Q: The target is bacterial small ribosomal subunit protein bS16: MLVLKFAKIGKKNMPYFRLIAVDSHKDPWGTYLENLGNYNPRSKESTLNAEKIKFWISKGAKPSASVHNLLVTKGIITAKKVSVTNISKRHKVRLDEKAKKAA

The starting antibody Fv, numbered sequentially along each chain, is: VH: EVQLQQSGPELVRPGASMKISCKASGYTFTRHGMNWVKQSHGKNLEWIGLIIPIVGSTSYNQKFKGKATLTVDKSSSTAYMELLSLTSEDSAVYYCARLYLSERGFFALDYWGQGTTLTVSS VL: QAVVTQESALTTSPGETVTLTCRSSTGAVGGGGLINWVQEKPDHLFTGLIGGTDNRLPGVPARFSGSLIGDKAALTITGAQTEDEAIYFCALESLSSYVFGGGTKLTVL

Predicted starting complex, target first:
């Protein structure tokens, strides 16, 4: 199954996110296919390849809930935001605000 | 054993087009991206672009937009690069290089083809 | 556009430790940019060594290691061998792209 998800990279107390396309088989490690952007939650800066992201979605890739909401906030897709069941509402709000400002 | 077997050396005239092939074996072709790299004067490396076979996503170095076109044939596990409107500056050795992805989320160029020498003669 | 700079040549002897360096004109190496190291042996034999700046790829000999030293990435060969005579390229990974350095020719006498 093709998925768009965040990969957390960088230092333990200074996380940096990479937006990746991955072939999420039943293998828990998956196969990472393409780097689609970066997001720094501290600086609120992002570099998102909107054209590539839309291309992967058109090929059946499913954004994770947090990726989906970022893409809605950045105006890359038009949809309703979804609940991120295992993420606190405060954490989700912070991600959405950072994604919106980084556009 | 991972192998990338490229097509043989080519001698072409200016203005022509040509297509280099890169046949992959020893791994699942659709699980890895394929990069293309130009080596000039036996040393200088330039990244040309990347194709992701499972969906056909392509990315190009700005310098090679309009010069190179990347395609794949998933049924034969073969990647292709077509070079257009050739000039003497396109004379180089061209490599395909497999995109490795790590469990830790980094990318690398782990296996390379043997290279295809292109000579554009007047 | 980033310019990636490496030493043009280094000489070492078997058993010595040698360090090759790589920096970018934009400071991206010290600022979170990821570096690949690639080895070219004679007859166009290319092999990936390091990805993600400090991660040895599967099958690469343990004498090869990658690190970050200030604003430079480093490839260290601990106990160089004669077969390590090669050209070593670093490549700065950026969004779906790579920028290669000019390569370091390592001579092992």
């Amino acid at each position: 199954m093709l998925v768009l998800k965040f990969a957390k990279i960088g230092k333990k107390n200074m996380p940096y996110f990479r937006l990746i396309a991955v072939d999420s088989h039943k293998d828990p490690w998956g196969t990472y296919l393409e780097n689609l952007g970066n997001y720094n939650p501290r600086s609120k800066e992002s570099t998102l390849n909107a054209e590539k992201i839309k291309f992967w979605i058109s090929k059946g890739a499913k954004p994770s809930a947090s990726v989906h909401n970022l893409l809605v906030t950045k105006g890359i897709i038009t949809a309703k935001k979804v609940s991120v069941t295992n993420i606190s509402k405060r954490h989700k709000v912070r991600l959405d605000e950072k994604a919106k400002k980084a556009a | 054993e991972v192998q990338l077997q490229q097509s043989g050396p080519e001698l072409v005239r200016p203005g022509a087009s040509m297509k280099i092939s890169c046949k992959a074996s020893g791994y699942t072709f659709t699980r890895h991206g394929m990069n293309w790299v130009k080596q000039s004067h036996g040393k200088n490396l330039e990244w040309i672009g990347l194709i992701i076979p499972i969906v056909g996503s392509t990315s190009y170095n700005q310098k090679f937009k309009g010069k190179a076109t990347l395609t794949v044939d998933k049924s034969s596990s073969t990647a292709y690069m077509e070079l257009l409107s050739l000039t003497s500056e396109d004379s180089a050795v061209y490599y395909c290089a497999r995109l490795y992805l790590s469990e830790r989320g980094f990318f690398a160029l782990d296996y390379w083809g043997q290279g295809t020498t292109l000579t554009v003669s007047s | 556009q980033a310019v990636v700079t490496q030493e043009s040549a280094l000489t070492t002897s078997p058993g010595e430790t040698v360090t090759l360096t790589c920096r970018s004109s934009t400071g991206a190496v010290g600022g979170g940019g990821l570096i690949n190291w690639v080895q070219e042996k004679p007859d166009h034999l290319f092999t990936g060594l390091i990805g993600g700046t400090d991660n040895r790829l599967p099958g690469v000999p343990a004498r090869f290691s990658g690190s970050l030293i200030g604003d430079k990435a480093a490839l260290t060969i601990t106990g160089a061998q004669t077969e390590d005579e090669a050209i070593y390229f670093c490549a700065l990974e950026s969004l779906s792209s790579y920028v290669f350095g000019g390569g370091t020719k390592l001579t092992v006498l």

A: All structures and changes in binding discussed here are predictions, not measurements.

Q: Is heavy I52->L / light L95->Y favourable or unfavourable for binding?

A: It is predicted to be unfavourable. In the parent, heavy I52 rests against target L33, E34 and W56, and light L95 against target G37. The variant cannot be placed reliably, so neither the altered branching nor the larger ring can be singled out. Both mutations are dropped.

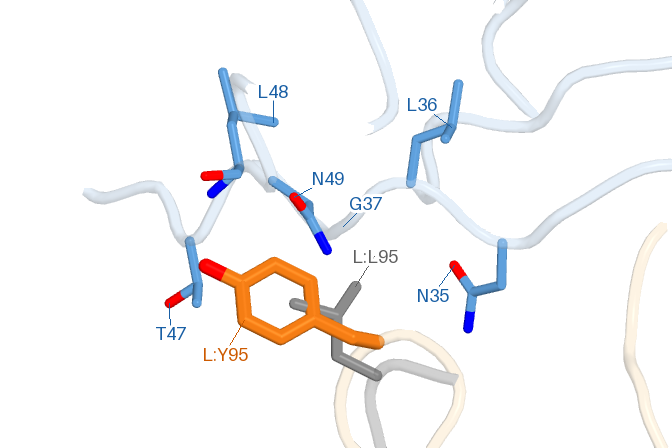
Light L95->Y near target N35, G37 and T47, with the old side chain gray, the new one orange and the target blue. Each close-up shows one of several predicted models, with close polar atoms joined by dashes; some don't hold up in repeat predictions, and the text doesn't count them.

Q: Would light L34->Y disrupt binding?

A: No, modelled binding looks undisturbed. The leucine only grazes target R18, whereas tyrosine reaches target I9. Heavy I54 gains contact with target L33, but heavy G105 loses its backbone hydrogen bond to target R18. These changes may cancel, and the parent stays.

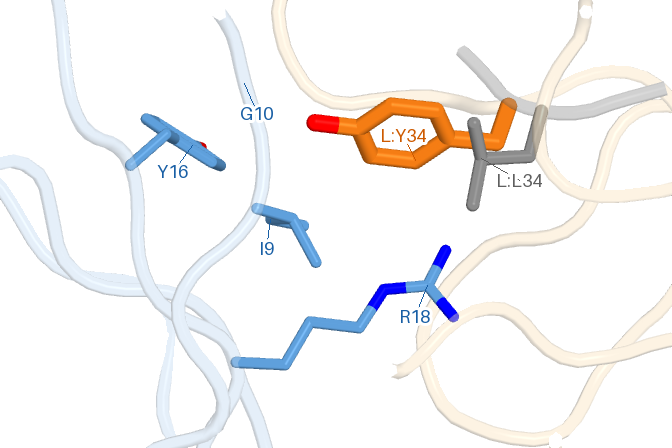
Light L34->Y beside target I9, Y16 and R18.

Q: Is heavy R31->K / heavy V55->W likely to make the binder stickier?

A: No, it is predicted to be far less sticky and is discarded. Heavy R31 originally touches target T31, while heavy V55 nestles against target F55, W56 and K59. Tryptophan may be too large there, but the variant has no dependable structure and the lysine could contribute.

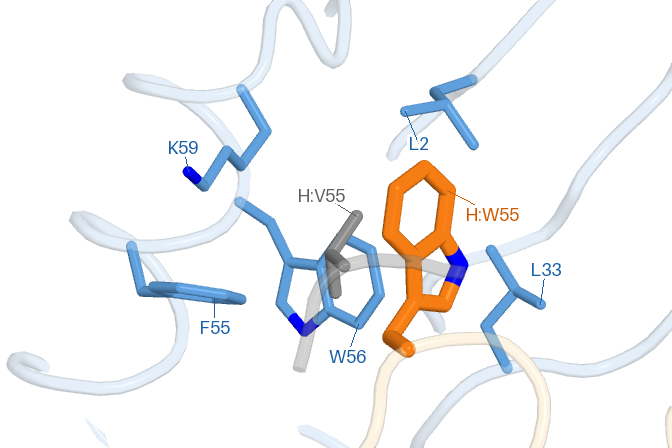
Heavy V55->W beside target F55, W56 and K59.

Q: Does the heavy S59->N variant bind less well than the parent?

A: No, about as well in the prediction. Serine hydrogen-bonds to target E34 and K52; asparagine keeps only the E34 bond. Packing gained elsewhere may offset this and the lost bond from light S96 to target N35. Serine stays.

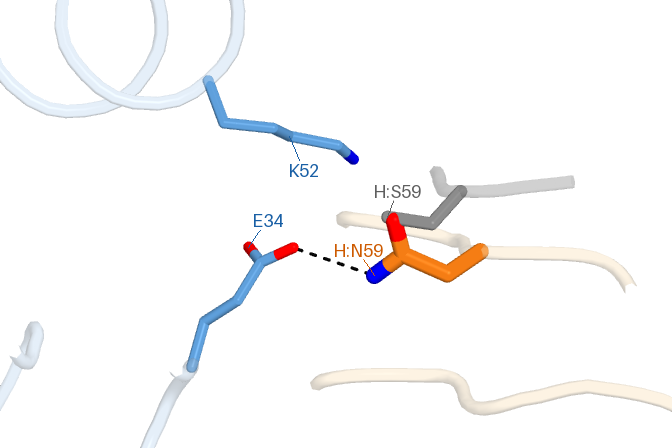
Heavy S59->N with target E34 and K52.

Q: What does heavy E103->R / light S94->Y do to the strength of the complex?

A: It strengthens the modelled complex, making this the new parent. Heavy R103 keeps the contact with target W29 and adds a hydrogen bond from its backbone to target Y32. Light S94 has no steady partner, whereas the longer tyrosine hydrogen-bonds to target T47. Either mutation could be responsible.

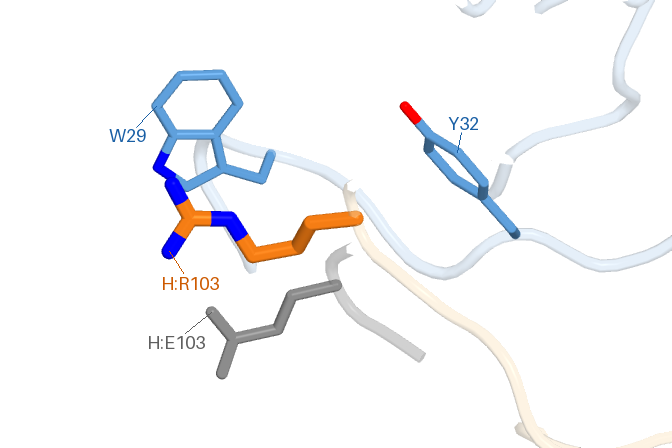
Heavy E103->R with target W29 and Y32.

Q: Is heavy V55->F / heavy R104->K favourable or unfavourable?

A: Strongly unfavourable, by prediction, so the parent stays. Heavy R104 only brushes target K8 and I9, while heavy V55 sits against target F55, W56 and K59. No clear binding arrangement emerges. This again suggests that an aromatic ring crowds the valine's site, though neither variant isolates it.

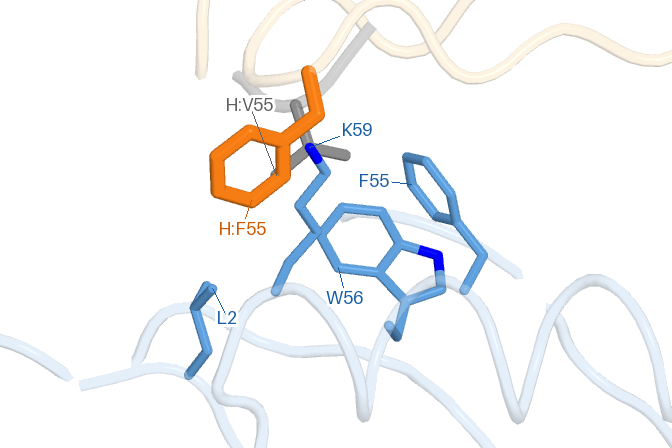
Heavy V55->F beside target F55, W56 and K59.

Q: Would heavy S59->Y / heavy R104->F disrupt binding?

A: Yes, predicted binding is severely disrupted, and neither is kept. Rings replace a small serine bonded to target K52 and an arginine at the edge of the interface. Crowding near that lysine is plausible, but the variant's placement is too uncertain to tell.

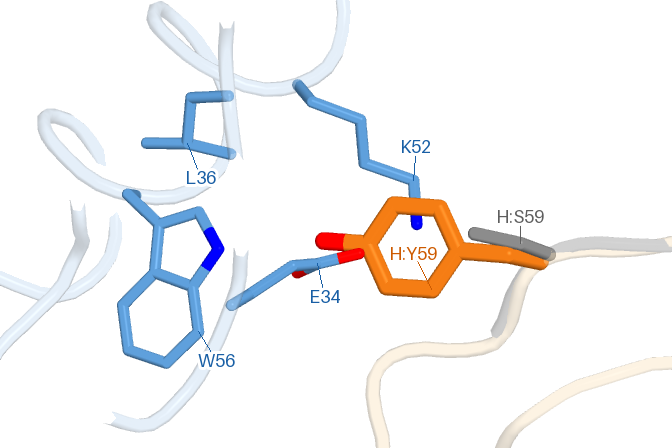
Heavy S59->Y, overlaid on the parent's pose, near target E34, K52 and W56.

Q: Is heavy R103->Y likely to make the binder stickier?

A: Yes, it is predicted to be stickier and becomes the parent. Arginine contacts target W29 and Y32; tyrosine lies against target A7, I20, G30 and Y32, with a backbone-to-backbone hydrogen bond to G30. Heavy L101 also pairs its backbone with target Y32, heavy Y100 meets target T31, and heavy R31 bonds to the backbone of target K26. The ring may help by covering nonpolar surface and settling the surrounding loop.

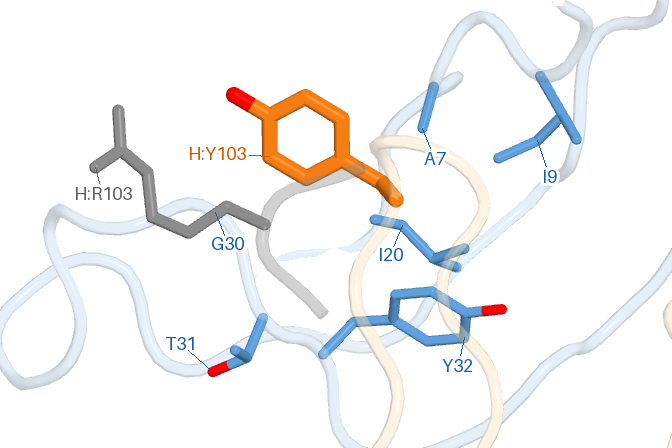
Heavy R103->Y near target A7, I20, G30 and Y32, with the old binder overlaid on the new pose.

Q: Does the heavy I52->T variant bind less well than the parent?

A: Yes, far less well in the model, so isoleucine stays. The smaller threonine keeps contact with target W56 but loses target L33 and E34. The contacts just gained by heavy R31, Y100 and L101 also vanish, suggesting that this parent's particular fit depends on the isoleucine.

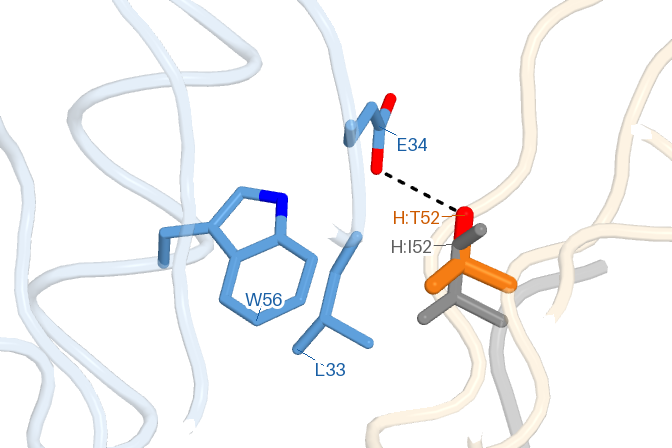
Heavy I52->T with target L33, E34 and W56.

Q: What does heavy Y103->D / light S96->R do to the complex?

A: It is predicted to weaken it greatly and is dropped. The pair removes the ring lying against target A7 and I20 and puts a long, charged side chain where serine bonds to the backbone of target N35. Without a trustworthy structure, their effects cannot be separated.

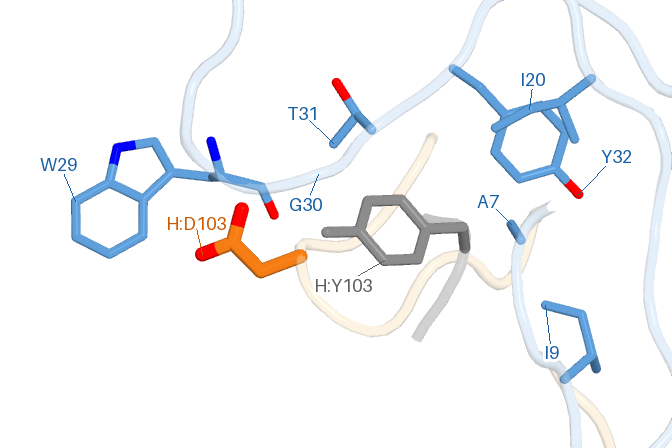
Heavy Y103->D, overlaid on the parent's pose, near target A7, I20 and Y32.

Q: Is light Y94->L / light L95->G favourable or unfavourable?

A: The prediction is strongly unfavourable, and the parent stays. Here light Y94 only skims target N35 and N38, while light L95 covers target G37 and T47. Glycine would remove that packing and might loosen the loop, but the variant has no reliable placement to confirm it.

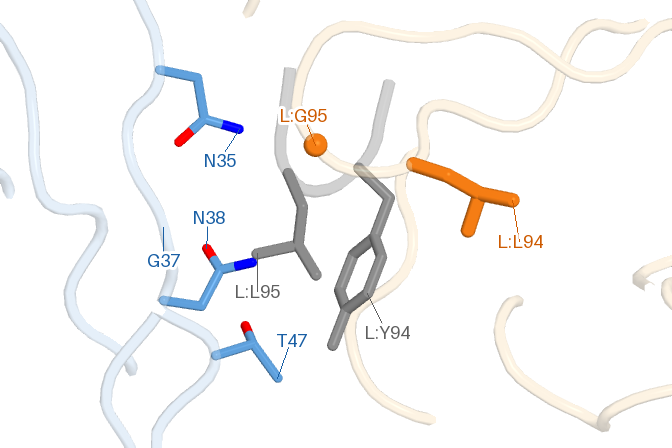
Light Y94->L / light L95->G near target N35, G37, N38 and T47.

Q: Would heavy S57->F / light N55->Q disrupt binding?

A: Yes, severe disruption is predicted, and both are discarded. Heavy S57 hydrogen-bonds to target E34 and K52, which a phenylalanine side chain cannot do. Light N55 has no steady contact, so the serine's loss is the likelier cause, although the variant's binding arrangement is unresolved.

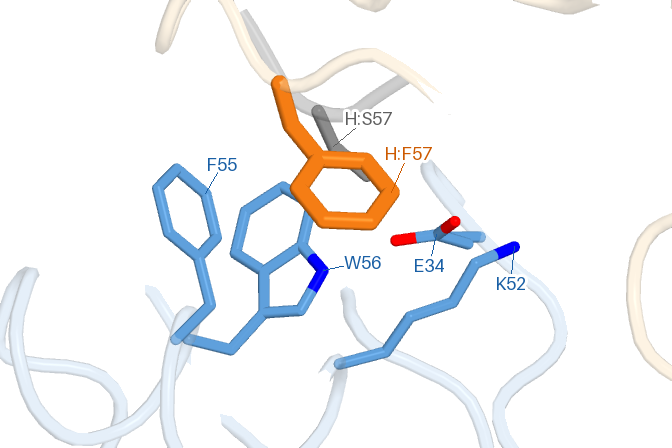
Heavy S57->F beside target E34, K52 and F55.

Q: Is heavy L101->G / heavy Y103->E likely to make the binder stickier?

A: Yes, it is expected to be stickier and becomes the parent. Glycine gives up leucine's packing and backbone bond with target Y32. Glutamate loses the ring's broader contacts but lies against Y32 and bonds to it through its own backbone.

Elsewhere, heavy R31 trades its bond to target K26 for a salt bridge with target D23, heavy G105 bonds to target R18, and heavy F107 reaches target I20. A more flexible loop may seat better overall, but neither mutation can be credited alone.

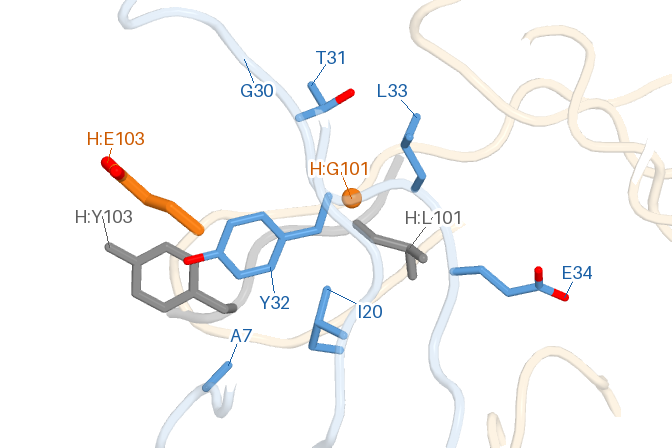
Heavy L101->G / heavy Y103->E near target I20, G30, T31 and Y32.

Q: Does the heavy F106->Y variant bind less well than the parent?

A: No, computed binding is about the same. Either ring only grazes target R18, so the hydroxyl appears to add little. The salt bridge from heavy R31 to target D23 disappears without evident cost. Phenylalanine stays.

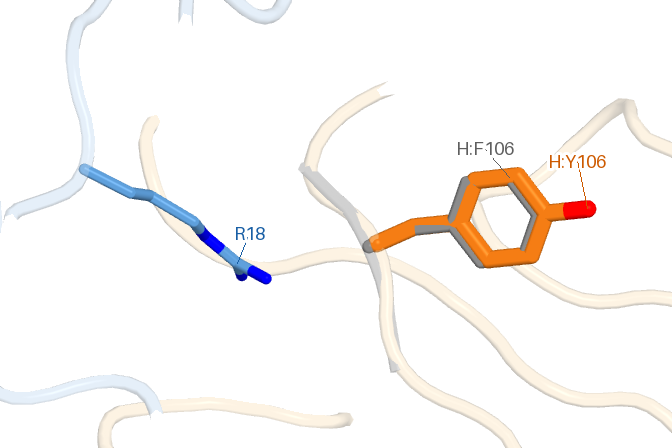
Heavy F106->Y beside target R18.

Q: What does heavy E103->R / light G31->N do to the strength of the complex?

A: Nothing notable is predicted, so the parent stays. Arginine keeps the interactions with target Y32 and adds packing and a hydrogen bond at target P28. Light N31 bonds to target Y16, where glycine has no steady contact. Heavy R31 loses its salt bridge, and the added contacts bring no clear net gain.

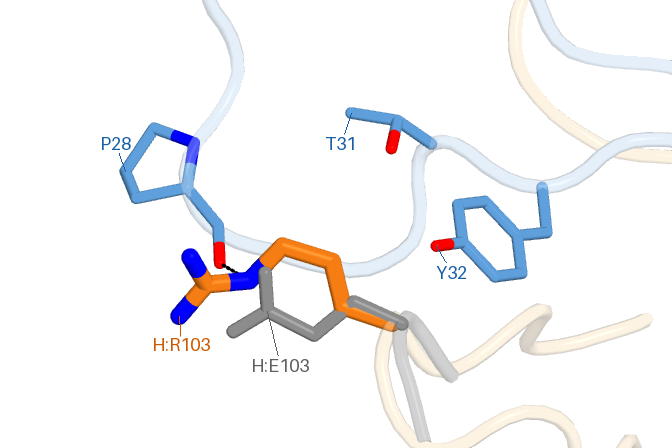
Heavy E103->R with target P28, T31 and Y32.

Q: On this parent, is heavy I52->T favourable or unfavourable?

A: Neither; it looks neutral in the prediction and is not kept. Threonine loses target L33, but now touches both target E34 and W56 and hydrogen-bonds to E34. Heavy L50 and S57 add packing nearby, perhaps compensating. The same mutation can evidently be costly in one parent and tolerated in another.

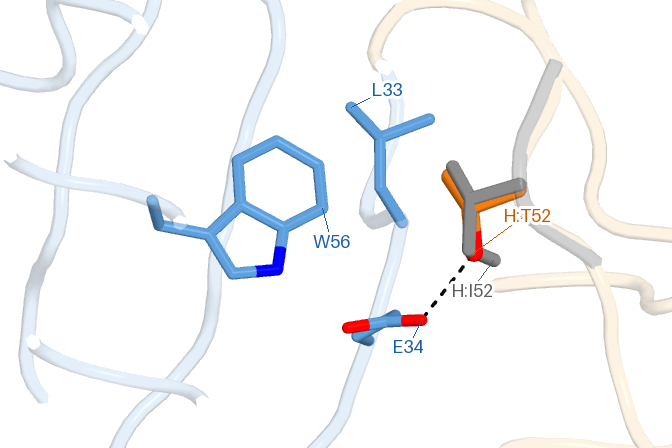
Heavy I52->T beside target L33, E34 and W56.

Q: Would heavy R31->L / heavy F107->Y disrupt binding?

A: Yes, modelled binding falls sharply, and both are dropped. Leucine touches target D23 but cannot form the salt bridge. Tyrosine adds hydrogen bonds to the backbone of target L33, E34 and N35 but loses target I20, and heavy E103 stops packing against target Y32. Other variants lose that salt bridge harmlessly, which casts suspicion on the added hydroxyl without proving it responsible.

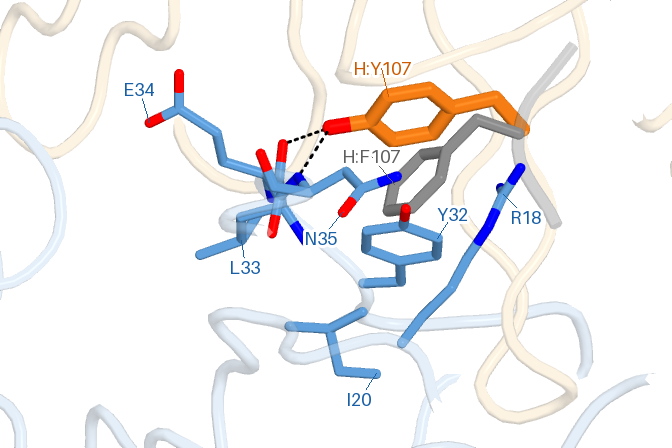
Heavy F107->Y among target I20, Y32, L33, E34 and N35.

Q: Which design is best overall?

A: The one produced by heavy L101->G / heavy Y103->E, which is predicted to bind far better than the start. Because heavy 103 returns to glutamate, its only net mutations are heavy L101->G / light S94->Y: VH: EVQLQQSGPELVRPGASMKISCKASGYTFTRHGMNWVKQSHGKNLEWIGLIIPIVGSTSYNQKFKGKATLTVDKSSSTAYMELLSLTSEDSAVYYCARLYGSERGFFALDYWGQGTTLTVSS VL: QAVVTQESALTTSPGETVTLTCRSSTGAVGGGGLINWVQEKPDHLFTGLIGGTDNRLPGVPARFSGSLIGDKAALTITGAQTEDEAIYFCALEYLSSYVFGGGTKLTVL

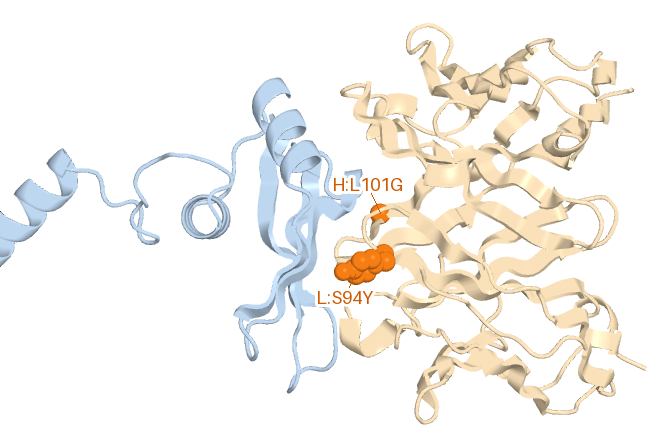
The final complex, with the target pale blue, the binder pale orange, and heavy L101->G / light S94->Y as orange spheres.

Q: What does this target want from a binder?

A: The predictions favour compact nonpolar side chains at heavy 52 and 55 against the patch around target W56, although threonine at 52 suits one background. Small hydrogen-bonding residues at heavy 57 and 59 match target E34 and K52.

They also favour heavy F107 against target I20 and Y32 through N35, with glycine at heavy 101 alongside glutamate or arginine at heavy 103. On the light chain, the preferred design pairs E93 with target R18, Y94 with target T47, L95 with target G37, and S96 with the backbone of target N35.

They argue against aromatic bulk at heavy 55, 57 and 59, tyrosine at heavy 107, and replacing light L95 or S96, though each of these warnings comes from paired mutations.